# Nanobody variants against an SRPBCC domain-containing protein

Our target is an SRPBCC domain-containing protein from Betaproteobacteria.

Target sequence: MHQRITLNVGYDQPQEAWDAVMAAYRAMPGWIESDDMPHWFGTESDERYVMASVEPSGIVLEGKMEAFEWEHWVADLCTRLSIVLGRPVGDAES

Starting nanobody: EVQLVESGGGLVQPGRSLTLSCAASGFISDSYVVGWYRQAPGKQRELVAAIYKRFILYIDSVRGRFTISRDNAKNSIYLQMNSLRPEDTALYYCARATDGSLGPSAFRYWGQGTQVTVSS

Computed backbone of the complex, before any changes:
Amino acid sequence: MHQRITLNVGYDQPQEAWDAVMAAYRAMPGWIESDDMPHWFGTESDERYVMASVEPSGIVLEGKMEAFEWEHWVADLCTRLSIVLGRPVGDAES
Amino acid sequence: EVQLVESGGGLVQPGRSLTLSCAASGFISDSYVVGWYRQAPGKQRELVAAIYKRFILYIDSVRGRFTISRDNAKNSIYLQMNSLRPEDTALYYCARATDGSLGPSAFRYWGQGTQVTVSS
Repeated sequence: MHQRITLNVGYDQPQEAWDAVMAAYRAMPGWIESDDMPHWFGTESDERYVMASVEPSGIVLEGKMEAFEWEHWVADLCTRLSIVLGRPVGDAES
Repeated sequence: EVQLVESGGGLVQPGRSLTLSCAASGFISDSYVVGWYRQAPGKQRELVAAIYKRFILYIDSVRGRFTISRDNAKNSIYLQMNSLRPEDTALYYCARATDGSLGPSAFRYWGQGTQVTVSS
């Protein structure tokens, strides 16, 4: 049950946009407070987790999760990101 | 005004590890985007990794193998390189941006580079 999506939030965002993204991340269910890359529910050694990074194509979310839970969680994040960034956020490959 | 000095490069066998360090003159804080670039002979300089607060960018070819980090108290940036491959052979540059962009056009301050050679 490996999951991965790239969102259409490119790497050349201003600081204010990144701060808004971090606030949305912290608000999502399962948030784990740490000094490392954003994680939810667990870490890479666990059977259930989400992690966020960035690629030149956009924000990358990946992890291990049941498919329907993943789709719901990602849709919720995209909704939050769309609001705070003032534009539609979704799958960069669509 | 800002000077960046890379170190830690060398000749290593495939599968081994290296840690690159970048010492910055002047102040580095979480307000600055910092990153690592590399340039192989005959190729364009390419982004490897960048960090801004908790946002970390990696290119696909290094994800899971390389880790960027910063130590603001030591005014330093690091790149931990594990499972090195011959295609990682390049001159590695430390860089600092002038804004929040993680992309290459934002990076204004560059070091001289440190050579990494992975022989196979």

Every structure and every change in binding here is a computed prediction, with nothing measured at the bench.

## The hydrophobic face of CDR2

We begin in the binder's CDR2 with F55I, which is predicted to strengthen binding. Phe55 lies against a target helix, meeting Trp18, Val21, Met22 and Tyr25. Isoleucine keeps only Trp18 and Met22, while the binder's Tyr52 gains a hydrogen bond to target Asp19. Perhaps the smaller side chain lets the loop settle more comfortably. We carry F55I forward.

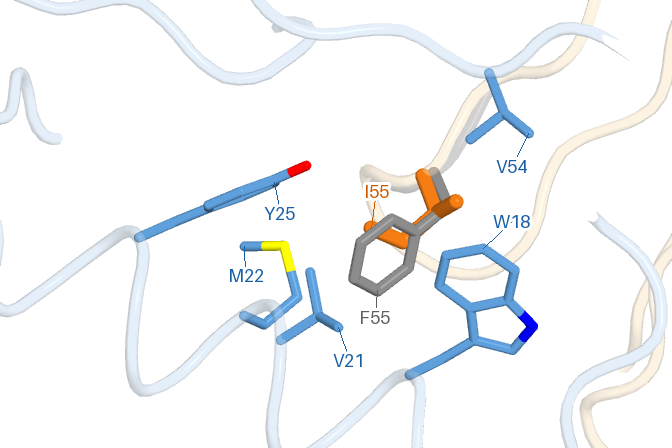
F55I beside target Trp18, Val21, Met22 and Tyr25, with the old side chain in gray, the new one in orange and target residues in blue. In every panel, a dashed line is a polar contact in that particular model; the discussion ignores those that don't recur across predictions.

Next door, I56L leaves predicted affinity about the same. Either side chain rests on target Met37, and the backbone hydrogen bond to target Val54 persists. The two isomers seem to do the same job, and we keep isoleucine.

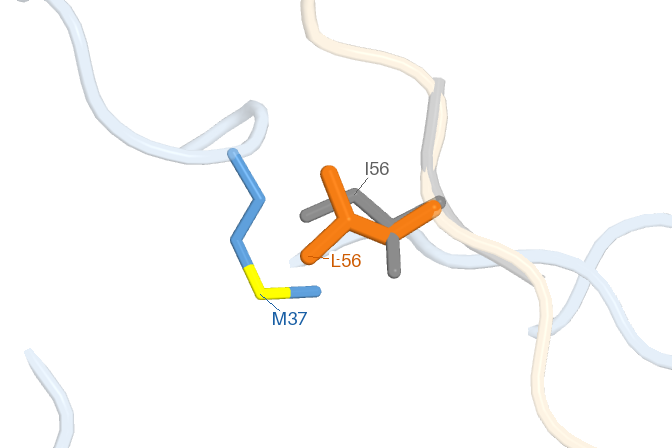
I56L next to target Met37.

With Y52N, also in CDR2, the nanobody is far less likely to bind, by the model. Tyr52 leans on target Gln15 and Trp18 and hydrogen-bonds to Gln15 and Asp19. The variant cannot be placed reliably, so we can only infer that asparagine is too short to replace the ring and its hydroxyl. Tyrosine stays.

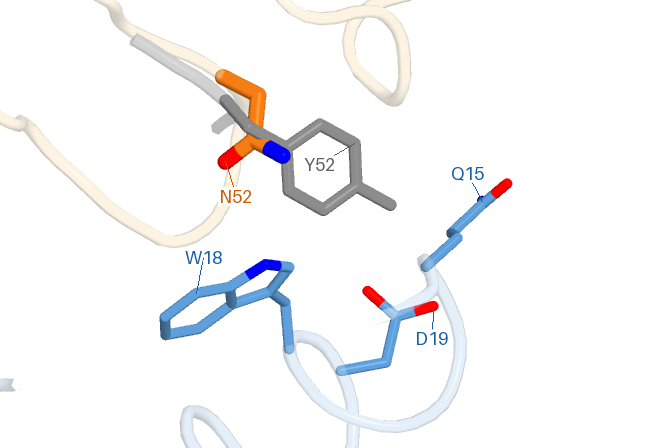
Y52N laid onto the earlier design's pose, with target Gln15, Trp18 and Asp19.

## The edges of the site

We cross to CDR3 for S101D, and predicted affinity is lower. In the best design so far, Ser101 hydrogen-bonds to target Asp12. The variant's position is uncertain, but putting one carboxylate beside another could well cause repulsion. We keep serine.

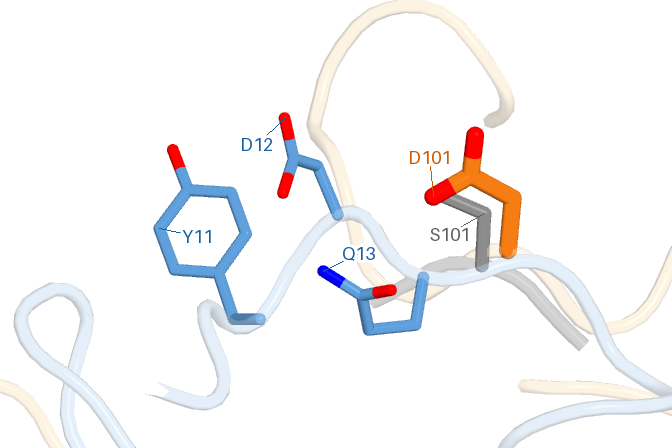
S101D with target Tyr11, Asp12 and Gln13.

Back in CDR2, the I56V variant is predicted to bind more tightly. Valine preserves both the contact with target Met37 and the backbone bond to target Val54, so the contacts do not explain the gain. I56V joins F55I in the best design so far.

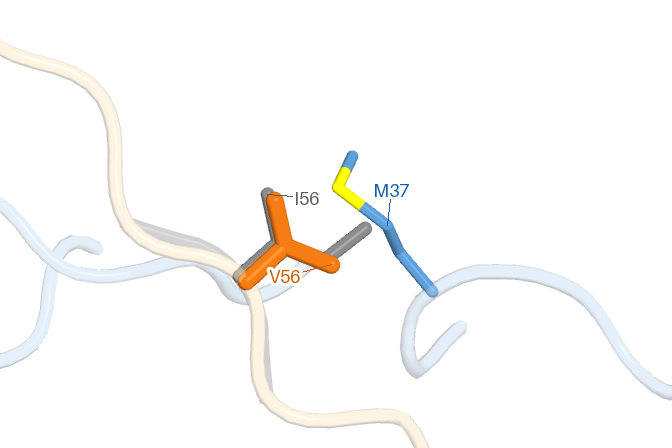
I56V next to target Met37.

## Around the target's Gln15 and Trp18

In CDR1, V33A is predicted to strengthen binding greatly. Val33 only grazes target Gln15, and alanine has no lasting contact with the target. Elsewhere, the binder's Arg54 gains a hydrogen bond to the backbone of target Ile32 and contacts with Ser34 and Asp36, while binder Ile59 leaves target Pro56 and CDR3 loses hydrogen bonds to target Tyr11 and Asp12. Trimming this side chain may allow the loops to seat differently. We carry V33A forward too.

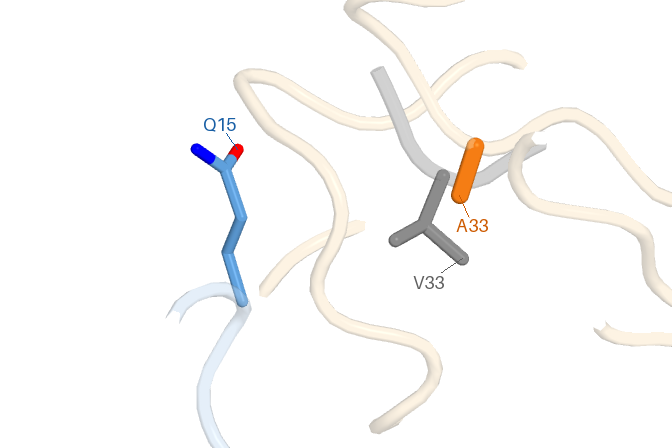
V33A near target Gln15.

The CDR3 substitution D99G is predicted to weaken binding. Asp99 rests against target Gln15, which glycine hardly reaches. Although binder Ser101 gains a bond to the backbone of target Gln13, binder Arg54 loses the contacts it has just acquired. A more flexible loop may contribute, and we keep aspartate.

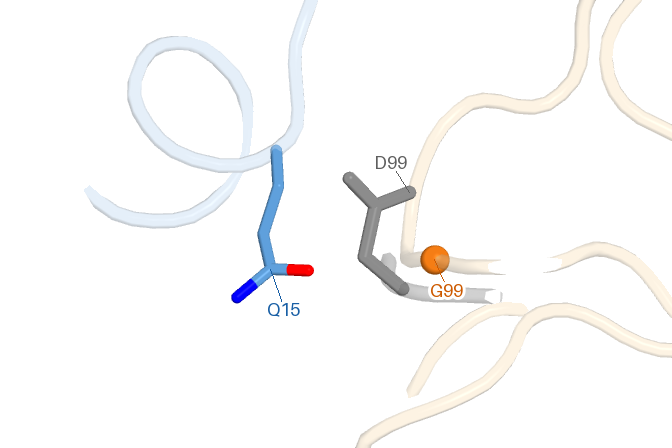
D99G near target Gln15.

Further along CDR3, L102A is predicted to be severely damaging. Leu102 sits against target Trp18, and the model finds no dependable placement for the variant. Alanine's methyl group is probably too small to cover that hydrophobic ring, so leucine remains.

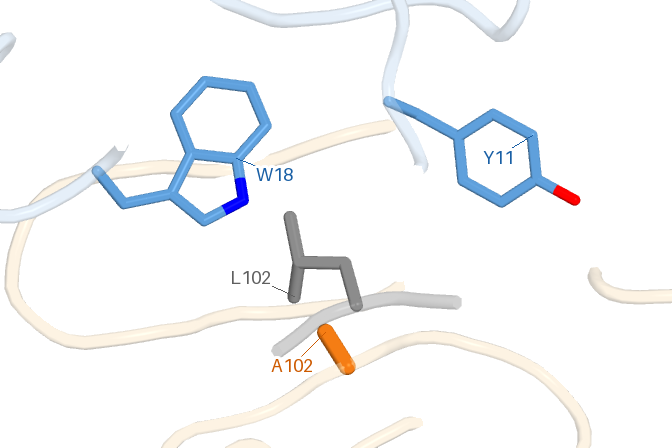
L102A laid onto the earlier design's pose, with target Tyr11 and Trp18.

We return to CDR2 with Y52L, a variant predicted to bind more weakly. Leucine still meets target Trp18 but gives up Gln15 and Asp19, hydrogen bond included. Binder Arg54 also loses part of its hold, and a new salt bridge from binder Asp60 to target Arg4 apparently does not compensate. Together with Y52N, this suggests that the position needs both a broad ring and a polar tip, and we retain tyrosine.

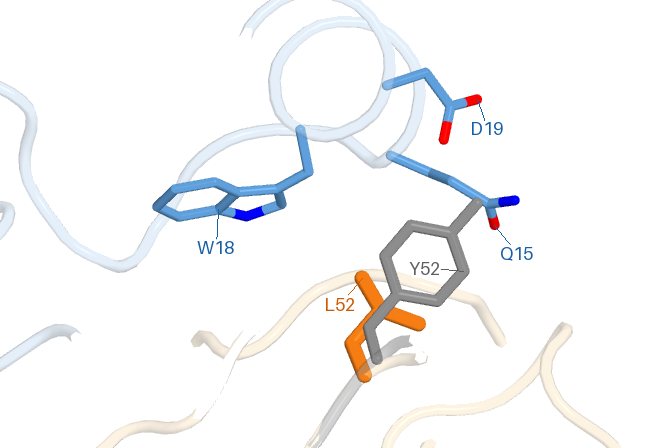
Y52L with target Gln15, Trp18 and Asp19.

## Along the target's Tyr11 loop

For S101F in CDR3, predicted affinity is much lower. Ser101 now hydrogen-bonds to the backbone of target Gln15. Phenylalanine cannot make that side-chain bond and lies against target Asp12 and Gln13, while binder Leu47, Tyr52 and Arg54 all lose interactions. Since aspartate also fares poorly, this polar spot seems to suit something small and neutral. Serine stays.

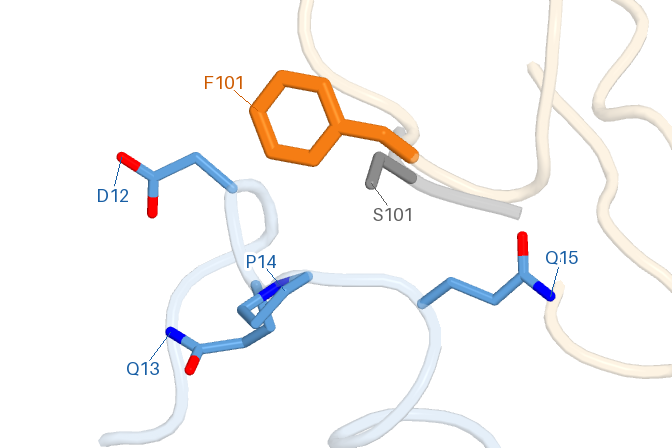
S101F with target Asp12, Gln13, Pro14 and Gln15.

L57Y, in CDR2, is predicted to be tolerated, with no clear gain. Leu57 touches target Tyr11 and Val54, and tyrosine extends that reach to Glu55 and Pro56. Touching more of the target is not in itself an advantage, and we stay with leucine.

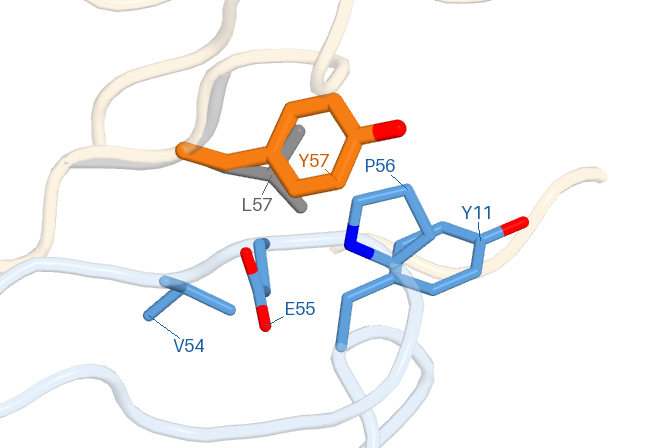
L57Y with target Tyr11, Val54, Glu55 and Pro56.

The CDR3 variant P104A is about as likely to bind, by the model, as the best design so far. Pro104 rests on target Tyr11. With alanine that contact disappears, as does the one from the binder's framework residue Leu47, so both appear dispensable. We do not adopt the substitution.

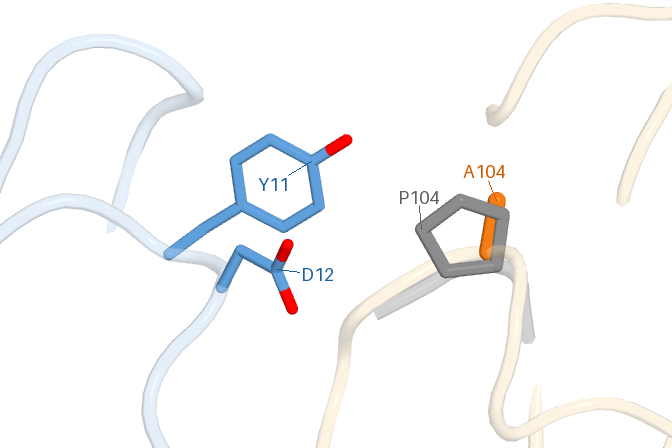
P104A near target Tyr11 and Asp12.

In the same loop, G100P is predicted to weaken binding sharply. Gly100 hydrogen-bonds through its backbone to target Gln15, and the variant has no trustworthy pose to compare. Proline lacks an amide hydrogen and restricts backbone angles, and either could disrupt this turn. We keep glycine.

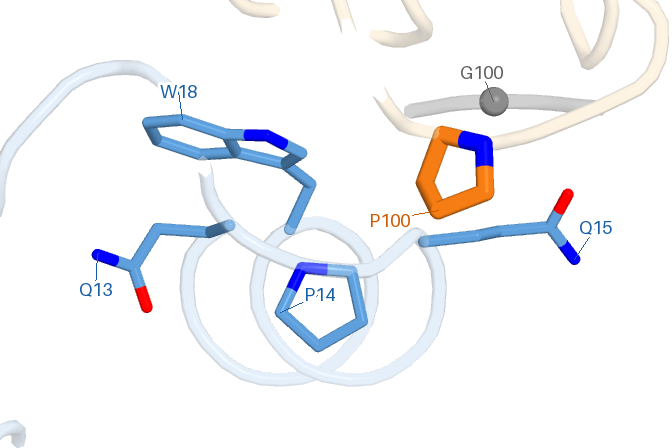
G100P laid onto the earlier design's pose, with target Gln13, Pro14, Gln15 and Trp18.

P104R makes little difference to predicted affinity. Like alanine, arginine gives up proline's contact with target Tyr11 and finds no stable partner. With small and large charged side chains both accepted, this CDR3 position looks peripheral. Proline remains.

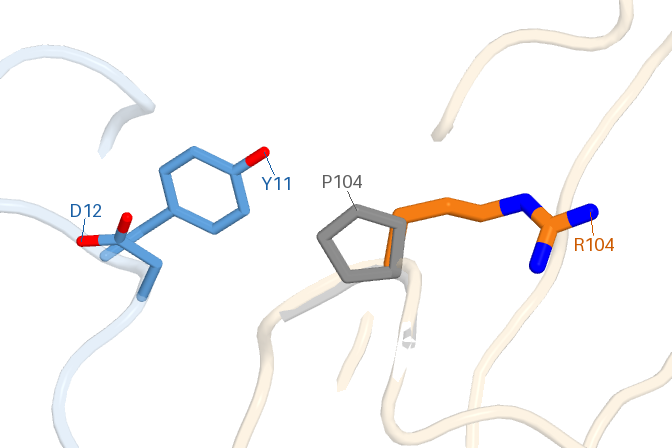
P104R near target Tyr11 and Asp12.

With L57V in CDR2, the nanobody is predicted to bind about as tightly as before. Valine reaches target Tyr11 and Val54 just as leucine does, which suggests that a modest hydrophobic surface is enough. The best design so far is unchanged.

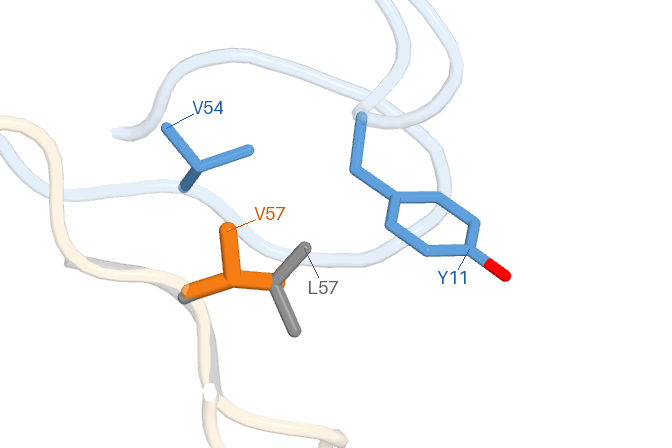
L57V with target Tyr11 and Val54.

G103L, in CDR3, is predicted to be damaging. Gly103 just brushes target Tyr11 and Asp12. Leucine presses against Asp12, and binder Ser101 loses its bond to target Gln15. That bond also disappears harmlessly in the Pro104 variants, so a likelier cause is greasy bulk beside a charge, or lost backbone freedom. Glycine stays.

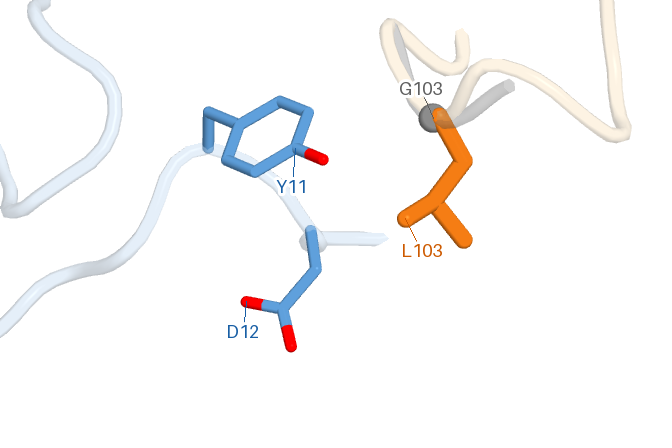
G103L with target Tyr11 and Asp12.

## Beside the target's Asp19

In CDR2, K53V leaves predicted affinity essentially level. Lys53 forms a salt bridge with target Asp19, whereas valine makes no persistent contact. The bridge may be worth little because water competes for both charges. We leave lysine in place.

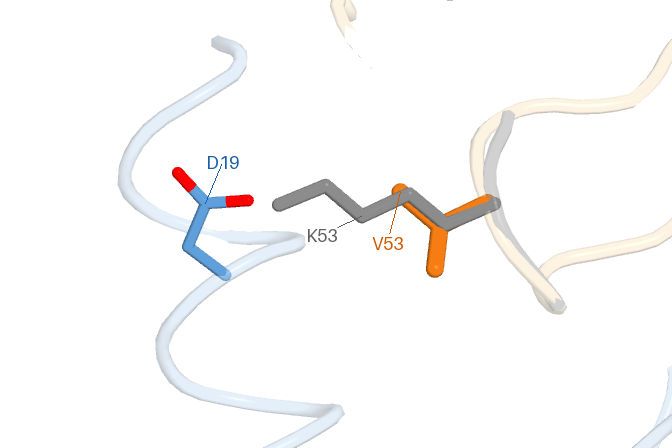
K53V near target Asp19.

## The whole interface

The best design overall combines V33A, F55I and I56V, and it is predicted to bind far more tightly than the starting nanobody.

Final sequence: EVQLVESGGGLVQPGRSLTLSCAASGFISDSYAVGWYRQAPGKQRELVAAIYKRIVLYIDSVRGRFTISRDNAKNSIYLQMNSLRPEDTALYYCARATDGSLGPSAFRYWGQGTQVTVSS

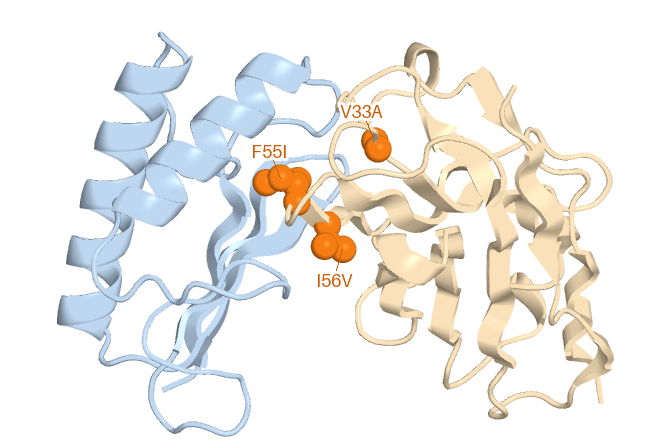
The whole final complex, with the target in pale blue, the binder in pale orange and the side chains changed by V33A, F55I and I56V as orange spheres.

So what does this target want from a binder? The predictions favor surrounding its Trp18 with the binder's Tyr52, Ile55 and Leu102: an aromatic ring with a polar tip at 52, a branched aliphatic side chain at 55, and a hydrophobe with enough reach at 102. Smaller is preferred at 33 and 56, where alanine and valine do best among the residues tried. In the modelled complex, binder Val56 and Tyr58 pair through their backbones with target Val54, and binder Arg54 grips the target loop around Glu33, although no variant tests Arg54 or Tyr58 directly.

In CDR3, the predictions favor Asp99 against the target's Gln15, a small neutral hydrogen-bonding side chain at 101, and glycines at 100 and 103. Binder positions 53, 57 and 104 accept the alternatives tried without benefiting from them. What to avoid, by the model, is shrinking Tyr52, Asp99 or Leu102, stiffening position 100 with proline, putting a negative charge at 101, or crowding the target's Asp12 with bulky hydrophobic side chains.